Mutations in a nanobody against a RelE family toxin

A tryptophan on a short strand near the N terminus marked one end of the site, and a helical face and a loop made up the rest. The target was the toxin component of a RelE family toxin-antitoxin system from Bacteroidota, and the binder was a 112-residue nanobody. All structures and outcomes here were computed, and none was measured.

Target sequence: MKVKWAHKAKIDYVDTLSYWKDRNGSTLYPQKIDTAVLKLEKEIAANPYFLAKYNNNLNLYRRSLMRGKYYLYYHIDEYNGVITIARFRSARQIPL

Starting nanobody: EVQLVESGGGLVQAGGSLRLSCVASGIGYNILVAAWYRQPPGNERDWVATIMPSQIDYADSVKGRFTVSRDNAKNTLYLQMNSLEPEDTATYYCWDIISRIWGQGTLVTVSS

Predicted starting complex, target first:
């Protein structure tokens, strides 16, 4: 299936990577996040339901990365074959 | 000190192709979230494309003709430009969104 990012998720991602780059003075940790996200995108595209938790109120699936430090929240449109990343959140943020 | 260096610009006939490269120099810096912009002669910089993890967004004027890619092993962002038109004549810049750094630009001239 094809993976796309909603506007709010793009902002979430840029904000997170920029925060760590600014705090650390390098992109080493941001790169680690980016590598993990790319891997998870491929896994979700291949099998979107595997290891996912579902929230009925939000109609979103959730998967974790980096040992539970971050979450991808996504919608599955099986009819159009599209997965939309709705949010990218740190585990330290208030749950959706 | 981190610099972005674009290369691959030049003179090409309409209908031709070019591939631009943008390389980050500097220890501990990698291109992660980035964009291509272009500045036609006598005009402002226009957005061309943005790359995120797996998603690439394009300006309508270049959709289907331009392709962005990222090679993490080489720390390089690419812009493949096909079916070039005279209106594509511009100085092309890469912009690192995370580090907030512009490259110096590479000139592309498309002749009839």
């Amino acid at each position: 299936m094809k993976v796309k990012w909603a506007h709010k998720a793009k902002i979430d991602y840029v904000d997170t990577l920029s925060y760590w780059k600014d705090r650390n003075g390098s992109t080493l940790y941001p790169q680690k996040i980016d590598t993990a996200v790319l891997k998870l995108e491929k896994e979700i595209a291949a099998n979107p339901y595997f290891l996912a938790k579902y929230n009925n109120n939000l109609n979103l699936y959730r998967r974790s990365l980096m040992r539970g430090k971050y979450y991808l929240y996504y919608h599955i449109d099986e009819y159009n074959g599209v997965i939309t990343i709705a949010r990218f959140r740190s585990a330290r943020q208030i749950p959706l | 000190e981190v610099q972005l260096v674009e290369s691959g610009g030049g003179l090409v006939q309409a209908g031709g192709s070019l591939r631009l490269s943008c390389v980050a120099s500097g220890i501990g810096y990698n291109i992660l979230v980035a964009a291509w912009y272009r500045q036609p002669p006598g005009n402002e910089r226009d957005w061309v494309a943005t790359i995120m993890p797996s998603q690439i967004d394009y300006a309508d004027s270049v959709k289907g003709r331009f392709t962005v890619s990222r090679d993490n092993a080489k720390n390089t962002l690419y812009l493949q430009m096909n079916s070039l038109e005279p209106e594509d004549t511009a100085t092309y810049y890469c912009w690192d969104i995370i580090s907030r750094i512009w490259g110096q630009g590479t000139l592309v001239t498309v002749s009839s």

Residues were numbered sequentially along each chain, without an antibody scheme. Every mutation was in the binder, and each variant was built on and compared with the best so far, the working design.

The first variant combined p.Gly28Asn in CDR1 with p.Gln55Asn in CDR2. Gly28 had hydrogen-bonded through its backbone to target Thr27, while Gln55 had rested against target Lys4 and Trp5 and bonded to the Trp5 backbone. Predicted binding rose, and this became the working design. The hydrogen bonds survived, Asn28 reached target Leu28, Asn55 left Lys4, and binder Met52 gained Trp5. The added packing may have helped, but neither mutation could be credited alone.

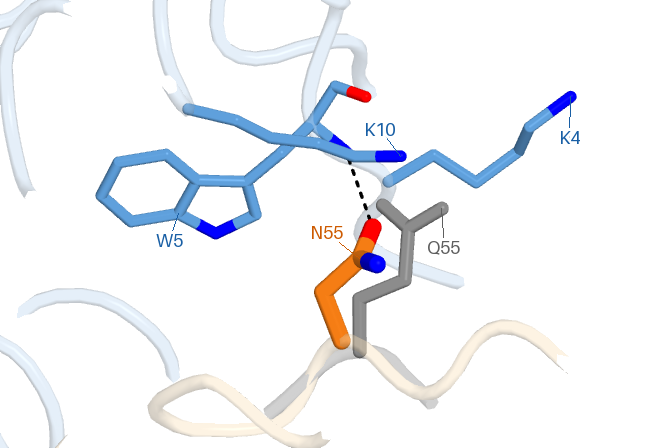
The p.Gln55Asn mutation beside target Lys4, Trp5 and Lys10, with the old side chain gray, the new one orange and target residues blue. Only one of the repeated predictions is pictured each time, with dashes for its possible hydrogen bonds; a bond that most other predictions lack is treated as absent in the text.

Next, p.Met52Leu replaced a CDR2 methionine lying against target Trp5, Lys10 and Tyr13. According to the model, it likely diminished binding severely. No reliable pose emerged, perhaps because branched leucine could not fit like flexible methionine in the loop as it then stood.

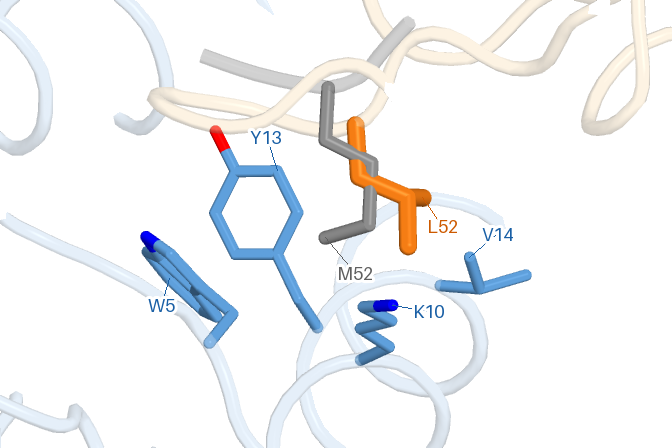
The p.Met52Leu variant overlaid on the earlier pose, with target Trp5, Lys10, Tyr13 and Val14.

The mutation p.Asn55Ser shortened the residue that touched target Trp5 and bonded to its backbone. Judged against the working design, it conferred much weaker predicted binding. The binder could not be placed with confidence. Serine may have been too short to reach the strand.

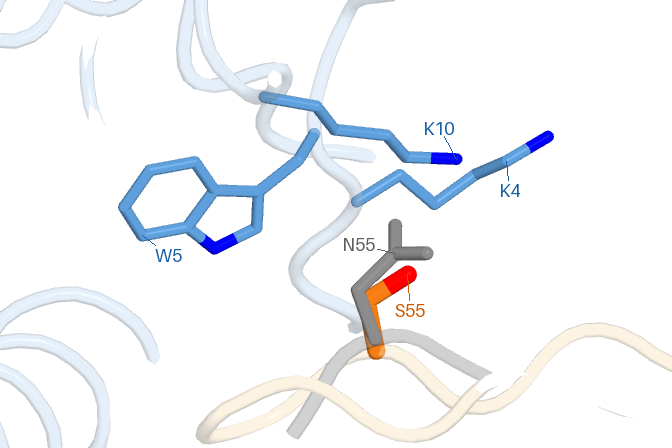
The p.Asn55Ser mutation with target Lys4, Trp5 and Lys10.

With p.Asn55Tyr, an aromatic ring replaced the same Trp5-bonding amide. It seemed unfavorable to modelled binding. Tyr55 lay against target Lys4, Trp5 and Lys10 but lacked the hydrogen bond, for which broader packing apparently did not compensate.

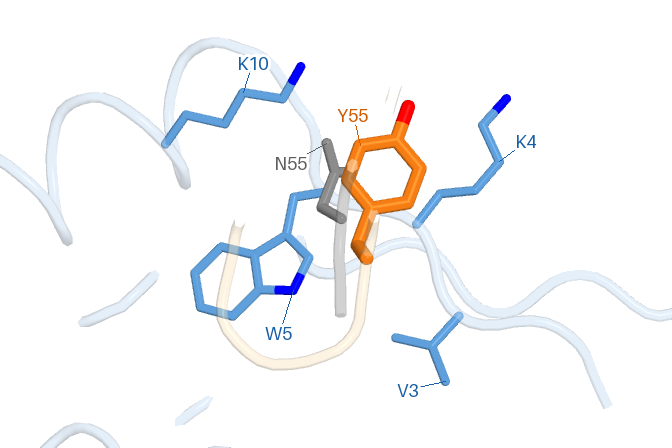
The p.Asn55Tyr mutation with target Val3, Lys4, Trp5 and Lys10.

In CDR2, p.Pro53Ala removed a ring that had touched target Trp5, Tyr13, Val37 and Leu38. The computed effect on binding was strongly favorable, and the mutation was carried forward. Ala53 kept only Trp5 and Tyr13, so contacts did not explain the gain. Removing proline may have relieved crowding or let the backbone settle.

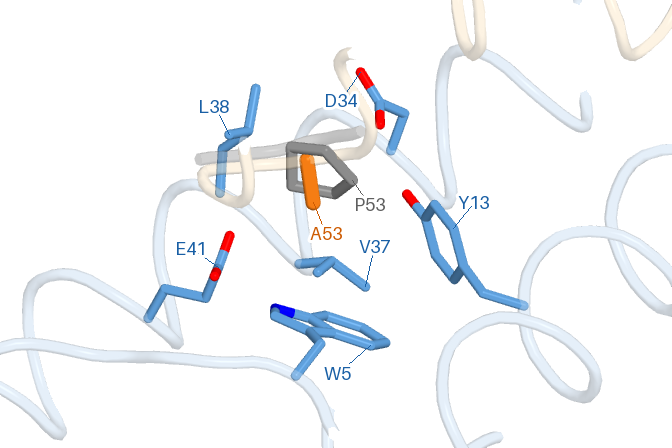
The p.Pro53Ala mutation with target Trp5, Tyr13, Asp34, Val37, Leu38 and Glu41.

In CDR3, p.Ser99Gly removed a side chain that only grazed target Lys21 and Thr27. It was expected to leave affinity about intact and was not kept. Gly99 still brushed Lys21, while binder Asn28 lost its backbone-to-backbone bond with Thr27 and its contact with target Leu28. The serine appeared to contribute little.

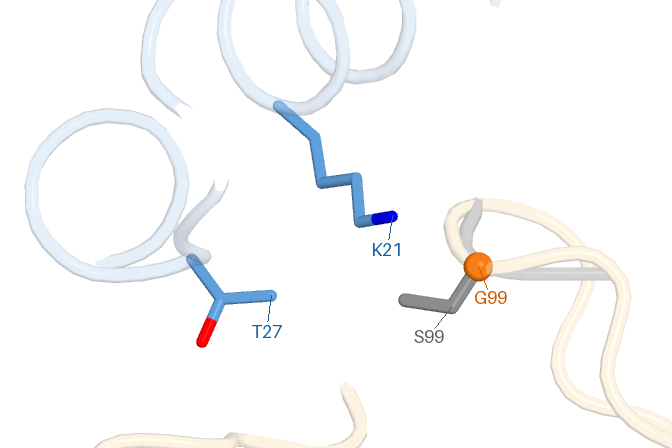
The p.Ser99Gly mutation with target Lys21 and Thr27.

The mutation p.Ser54Tyr enlarged a CDR2 residue whose backbone and hydroxyl both bonded to target Glu41. Predicted binding dropped. Tyr54 leaned on target Leu38, Glu41 and Lys42 without those bonds, and binder Ala53 left Trp5, although binder Leu32 gained target Thr27. The carboxylate was probably better served by a small hydrogen-bond donor.

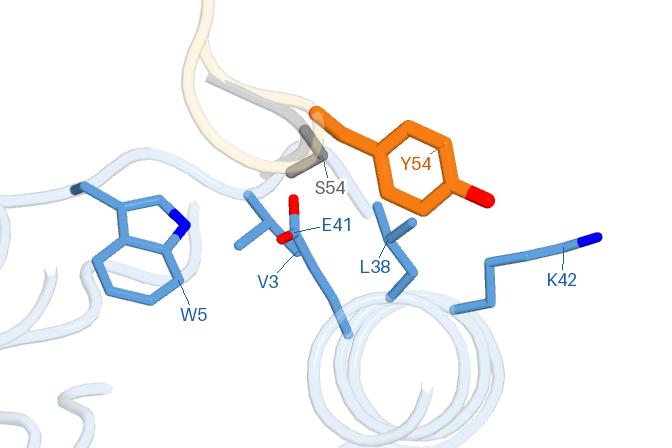
The p.Ser54Tyr mutation with target Val3, Trp5, Leu38, Glu41 and Lys42.

Then p.Met52Leu was tried beside Ala53, with the methionine still touching target Trp5, Lys10 and Tyr13. The model indicated that it likely enhanced binding, and it joined the working design. Leu52 kept the same partners. Only position 53 differed from the earlier attempt, suggesting that leucine suited this aromatic patch once proline no longer constrained the loop.

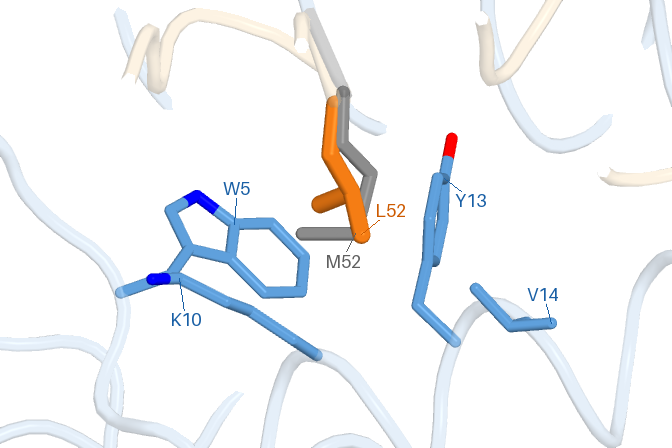
The p.Met52Leu mutation with target Trp5, Lys10, Tyr13 and Val14.

In CDR1, p.Val33Ile extended a side chain resting on target Tyr13 and Val14. Against the working design, it conferred no clear change in predicted binding, and valine stayed. Ile33 added target Leu17, while binder Ile98 traded target Val14 for Ser18. These shifts may have cancelled out.

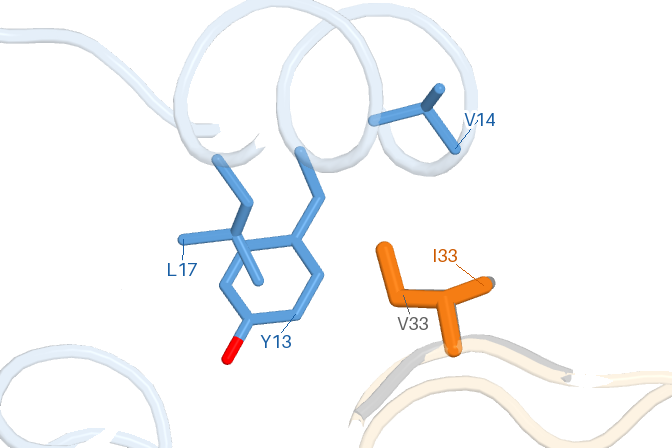
The p.Val33Ile mutation with target Tyr13, Val14 and Leu17.

One variant paired p.Leu52Met, at the contact with target Trp5, Lys10 and Tyr13, with p.Asn55Leu, at the bond to the Trp5 backbone. The pair seemed highly unfavorable to modelled binding. Met52 kept its partners, while Leu55 touched Trp5 and Lys10 without bonding. Methionine alone had carried a smaller penalty, so losing the amide probably added to it.

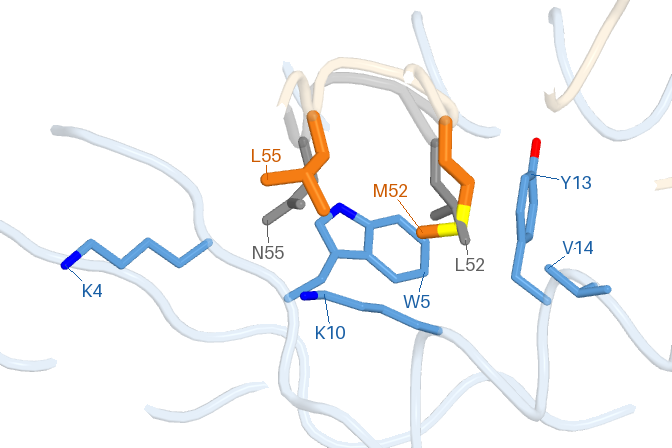
The p.Leu52Met and p.Asn55Leu mutations with target Lys4, Trp5, Lys10, Tyr13 and Val14.

The mutation p.Val33Gly stripped away the side chain facing target Tyr13 and Val14. Its computed effect on binding was detrimental. Gly33 made no lasting contact, binder Leu52 shifted from target Trp5 toward Val14, and binder Ser99 settled against target Lys21. The neighbors presumably could not make up for the hydrophobic gap.

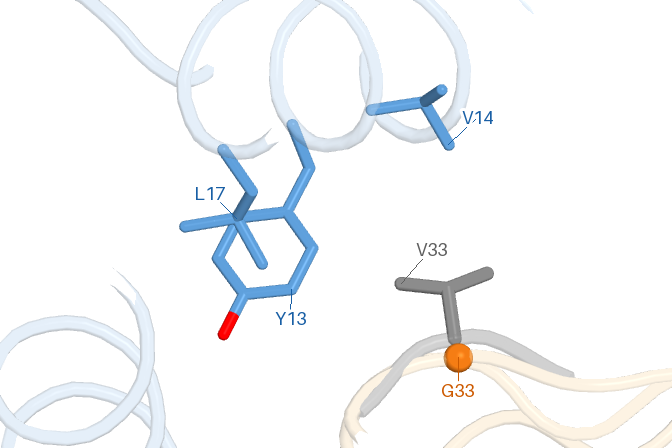
The p.Val33Gly mutation with target Tyr13, Val14 and Leu17.

The mutations p.Asn28Asp and p.Val33Leu came together. Asn28 had engaged target Thr27 and Leu28, and Val33 target Tyr13 and Val14. The pair was expected to lower affinity sharply. Asp28 kept its contacts and Leu33 added target Leu17, but binder Leu32 lost Leu17 and binder Ile98 lost Val14. The new charge, leucine's different shape, or both could have been responsible.

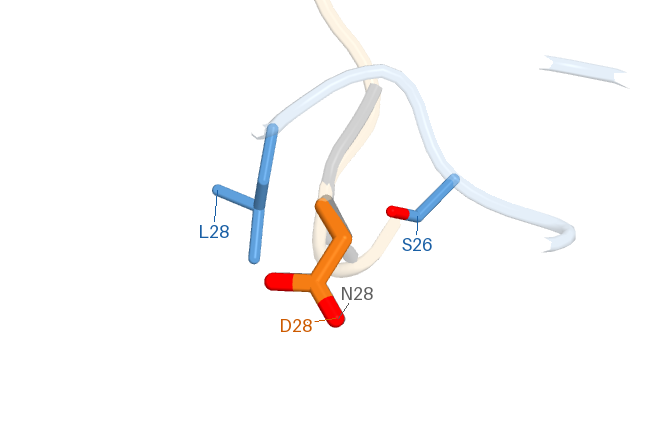
The p.Asn28Asp mutation with target Ser26 and Leu28.

Another variant joined p.Leu52Pro, at the contact with target Trp5, Lys10 and Tyr13, to p.Ser99Val, which replaced the serine skimming target Lys21 and Thr27. Predicted binding fell steeply. Pro52 held no stable contact, while Val99 met Lys21 and binder Asn55 met target Lys4. Binder Asn30 and Ser54 lost hydrogen bonds to target Thr27 and Glu41, respectively. Proline may have distorted CDR2, though it was not tested alone.

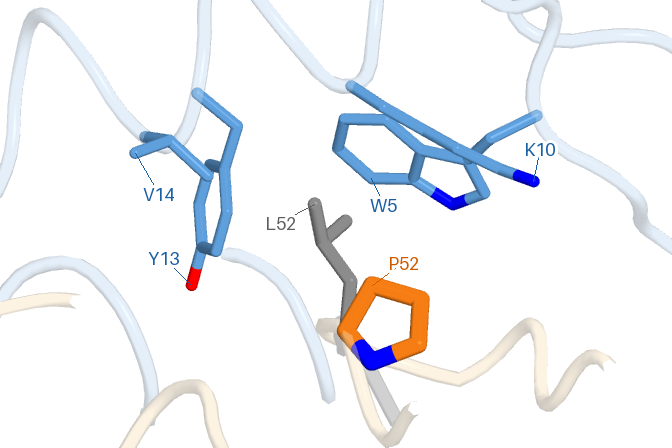
The p.Leu52Pro mutation with target Trp5, Lys10, Tyr13 and Val14.

In CDR1, p.Asn30Gln lengthened an amide that had hydrogen-bonded to target Thr27 and Gln31. By the model's account it likely had little effect on binding, and it was not adopted. Gln30 lost the side-chain bonds but kept its backbone bond to Thr27 and its packing on Gln31, which apparently sufficed.

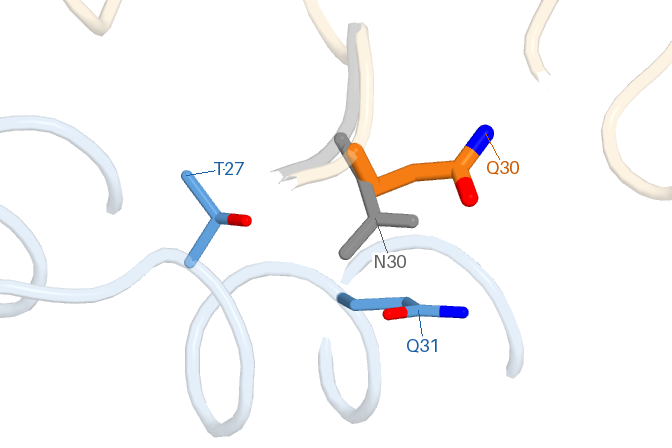
The p.Asn30Gln mutation with target Thr27 and Gln31.

The mutation p.Leu52Trp put an indole in place of the leucine touching target Trp5, Lys10 and Tyr13. Relative to the working design, it conferred greatly diminished predicted binding. Trp52 met Lys10 and target Val14 but neither aromatic residue, and was probably too bulky to sit between them.

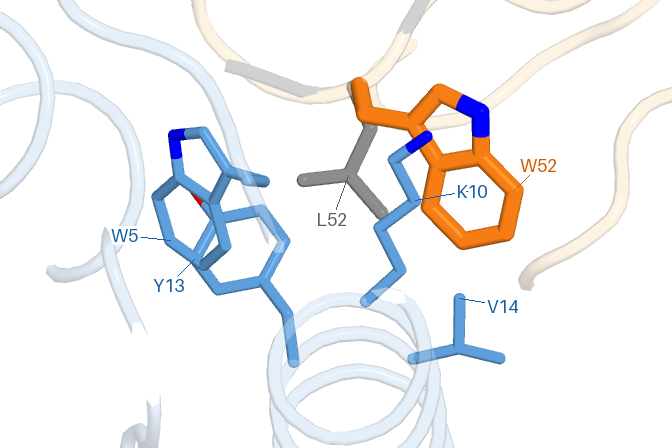
The p.Leu52Trp mutation with target Trp5, Lys10, Tyr13 and Val14.

In CDR1, p.Tyr29Ile accompanied p.Leu32Glu. Tyr29 had rested on target Thr27, and Leu32 among target Leu17, Thr27, Pro30, Gln31 and Asp34. Together they seemed very unfavorable to modelled binding. Neither new residue held a contact, and binder Ile97 lost target Val14. A carboxylate would plausibly be unwelcome in a partly nonpolar patch beside Asp34, but the two effects were not separated.

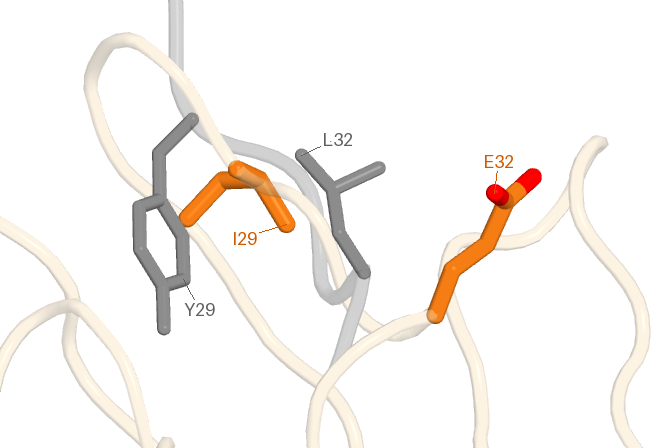
The p.Leu32Glu and p.Tyr29Ile mutations, with the earlier binder overlaid on the variant's pose.

The best design overall carried p.Gly28Asn, p.Met52Leu, p.Pro53Ala and p.Gln55Asn. It was predicted to bind far better than the start, with a confidently modelled interface.

Final nanobody: EVQLVESGGGLVQAGGSLRLSCVASGINYNILVAAWYRQPPGNERDWVATILASNIDYADSVKGRFTVSRDNAKNTLYLQMNSLEPEDTATYYCWDIISRIWGQGTLVTVSS

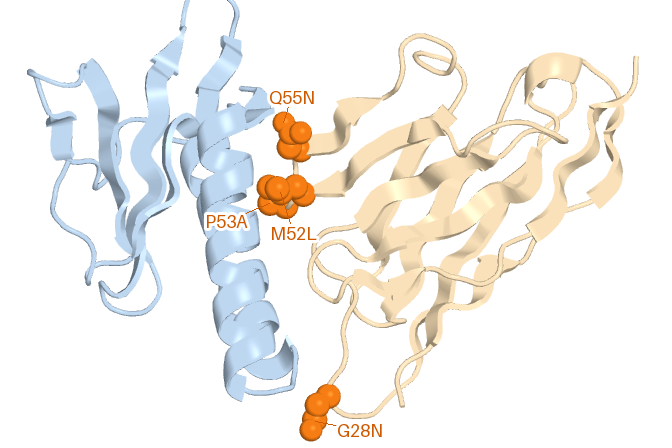
The final complex, with the target pale blue, the binder pale orange and side chains differing from the start as orange spheres.

The predictions favored a compact CDR2 around target Trp5: leucine at 52 provided alanine sat at 53, serine at 54 for target Glu41, and asparagine at 55 for the Trp5 backbone. Along the helix they favored valine or isoleucine at 33, against target Tyr13 and Val14. Binder Leu32, Ile97 and Ile98 supplied further hydrophobic packing, and the backbone at 28 and 30 held target Thr27. Salt bridges from binder Asp57 to target Lys10 and binder Arg70 to target Asp34 were present at start and finish but went untested. Positions 30 and 99 tolerated modest changes.

The predictions argued against proline at 53, aromatic bulk at 52, 54 or 55, losing the hydrogen bond at 55, and emptying position 33. Proline at 52 and acids at 28 or 32 were also suspect, though seen only in paired mutations.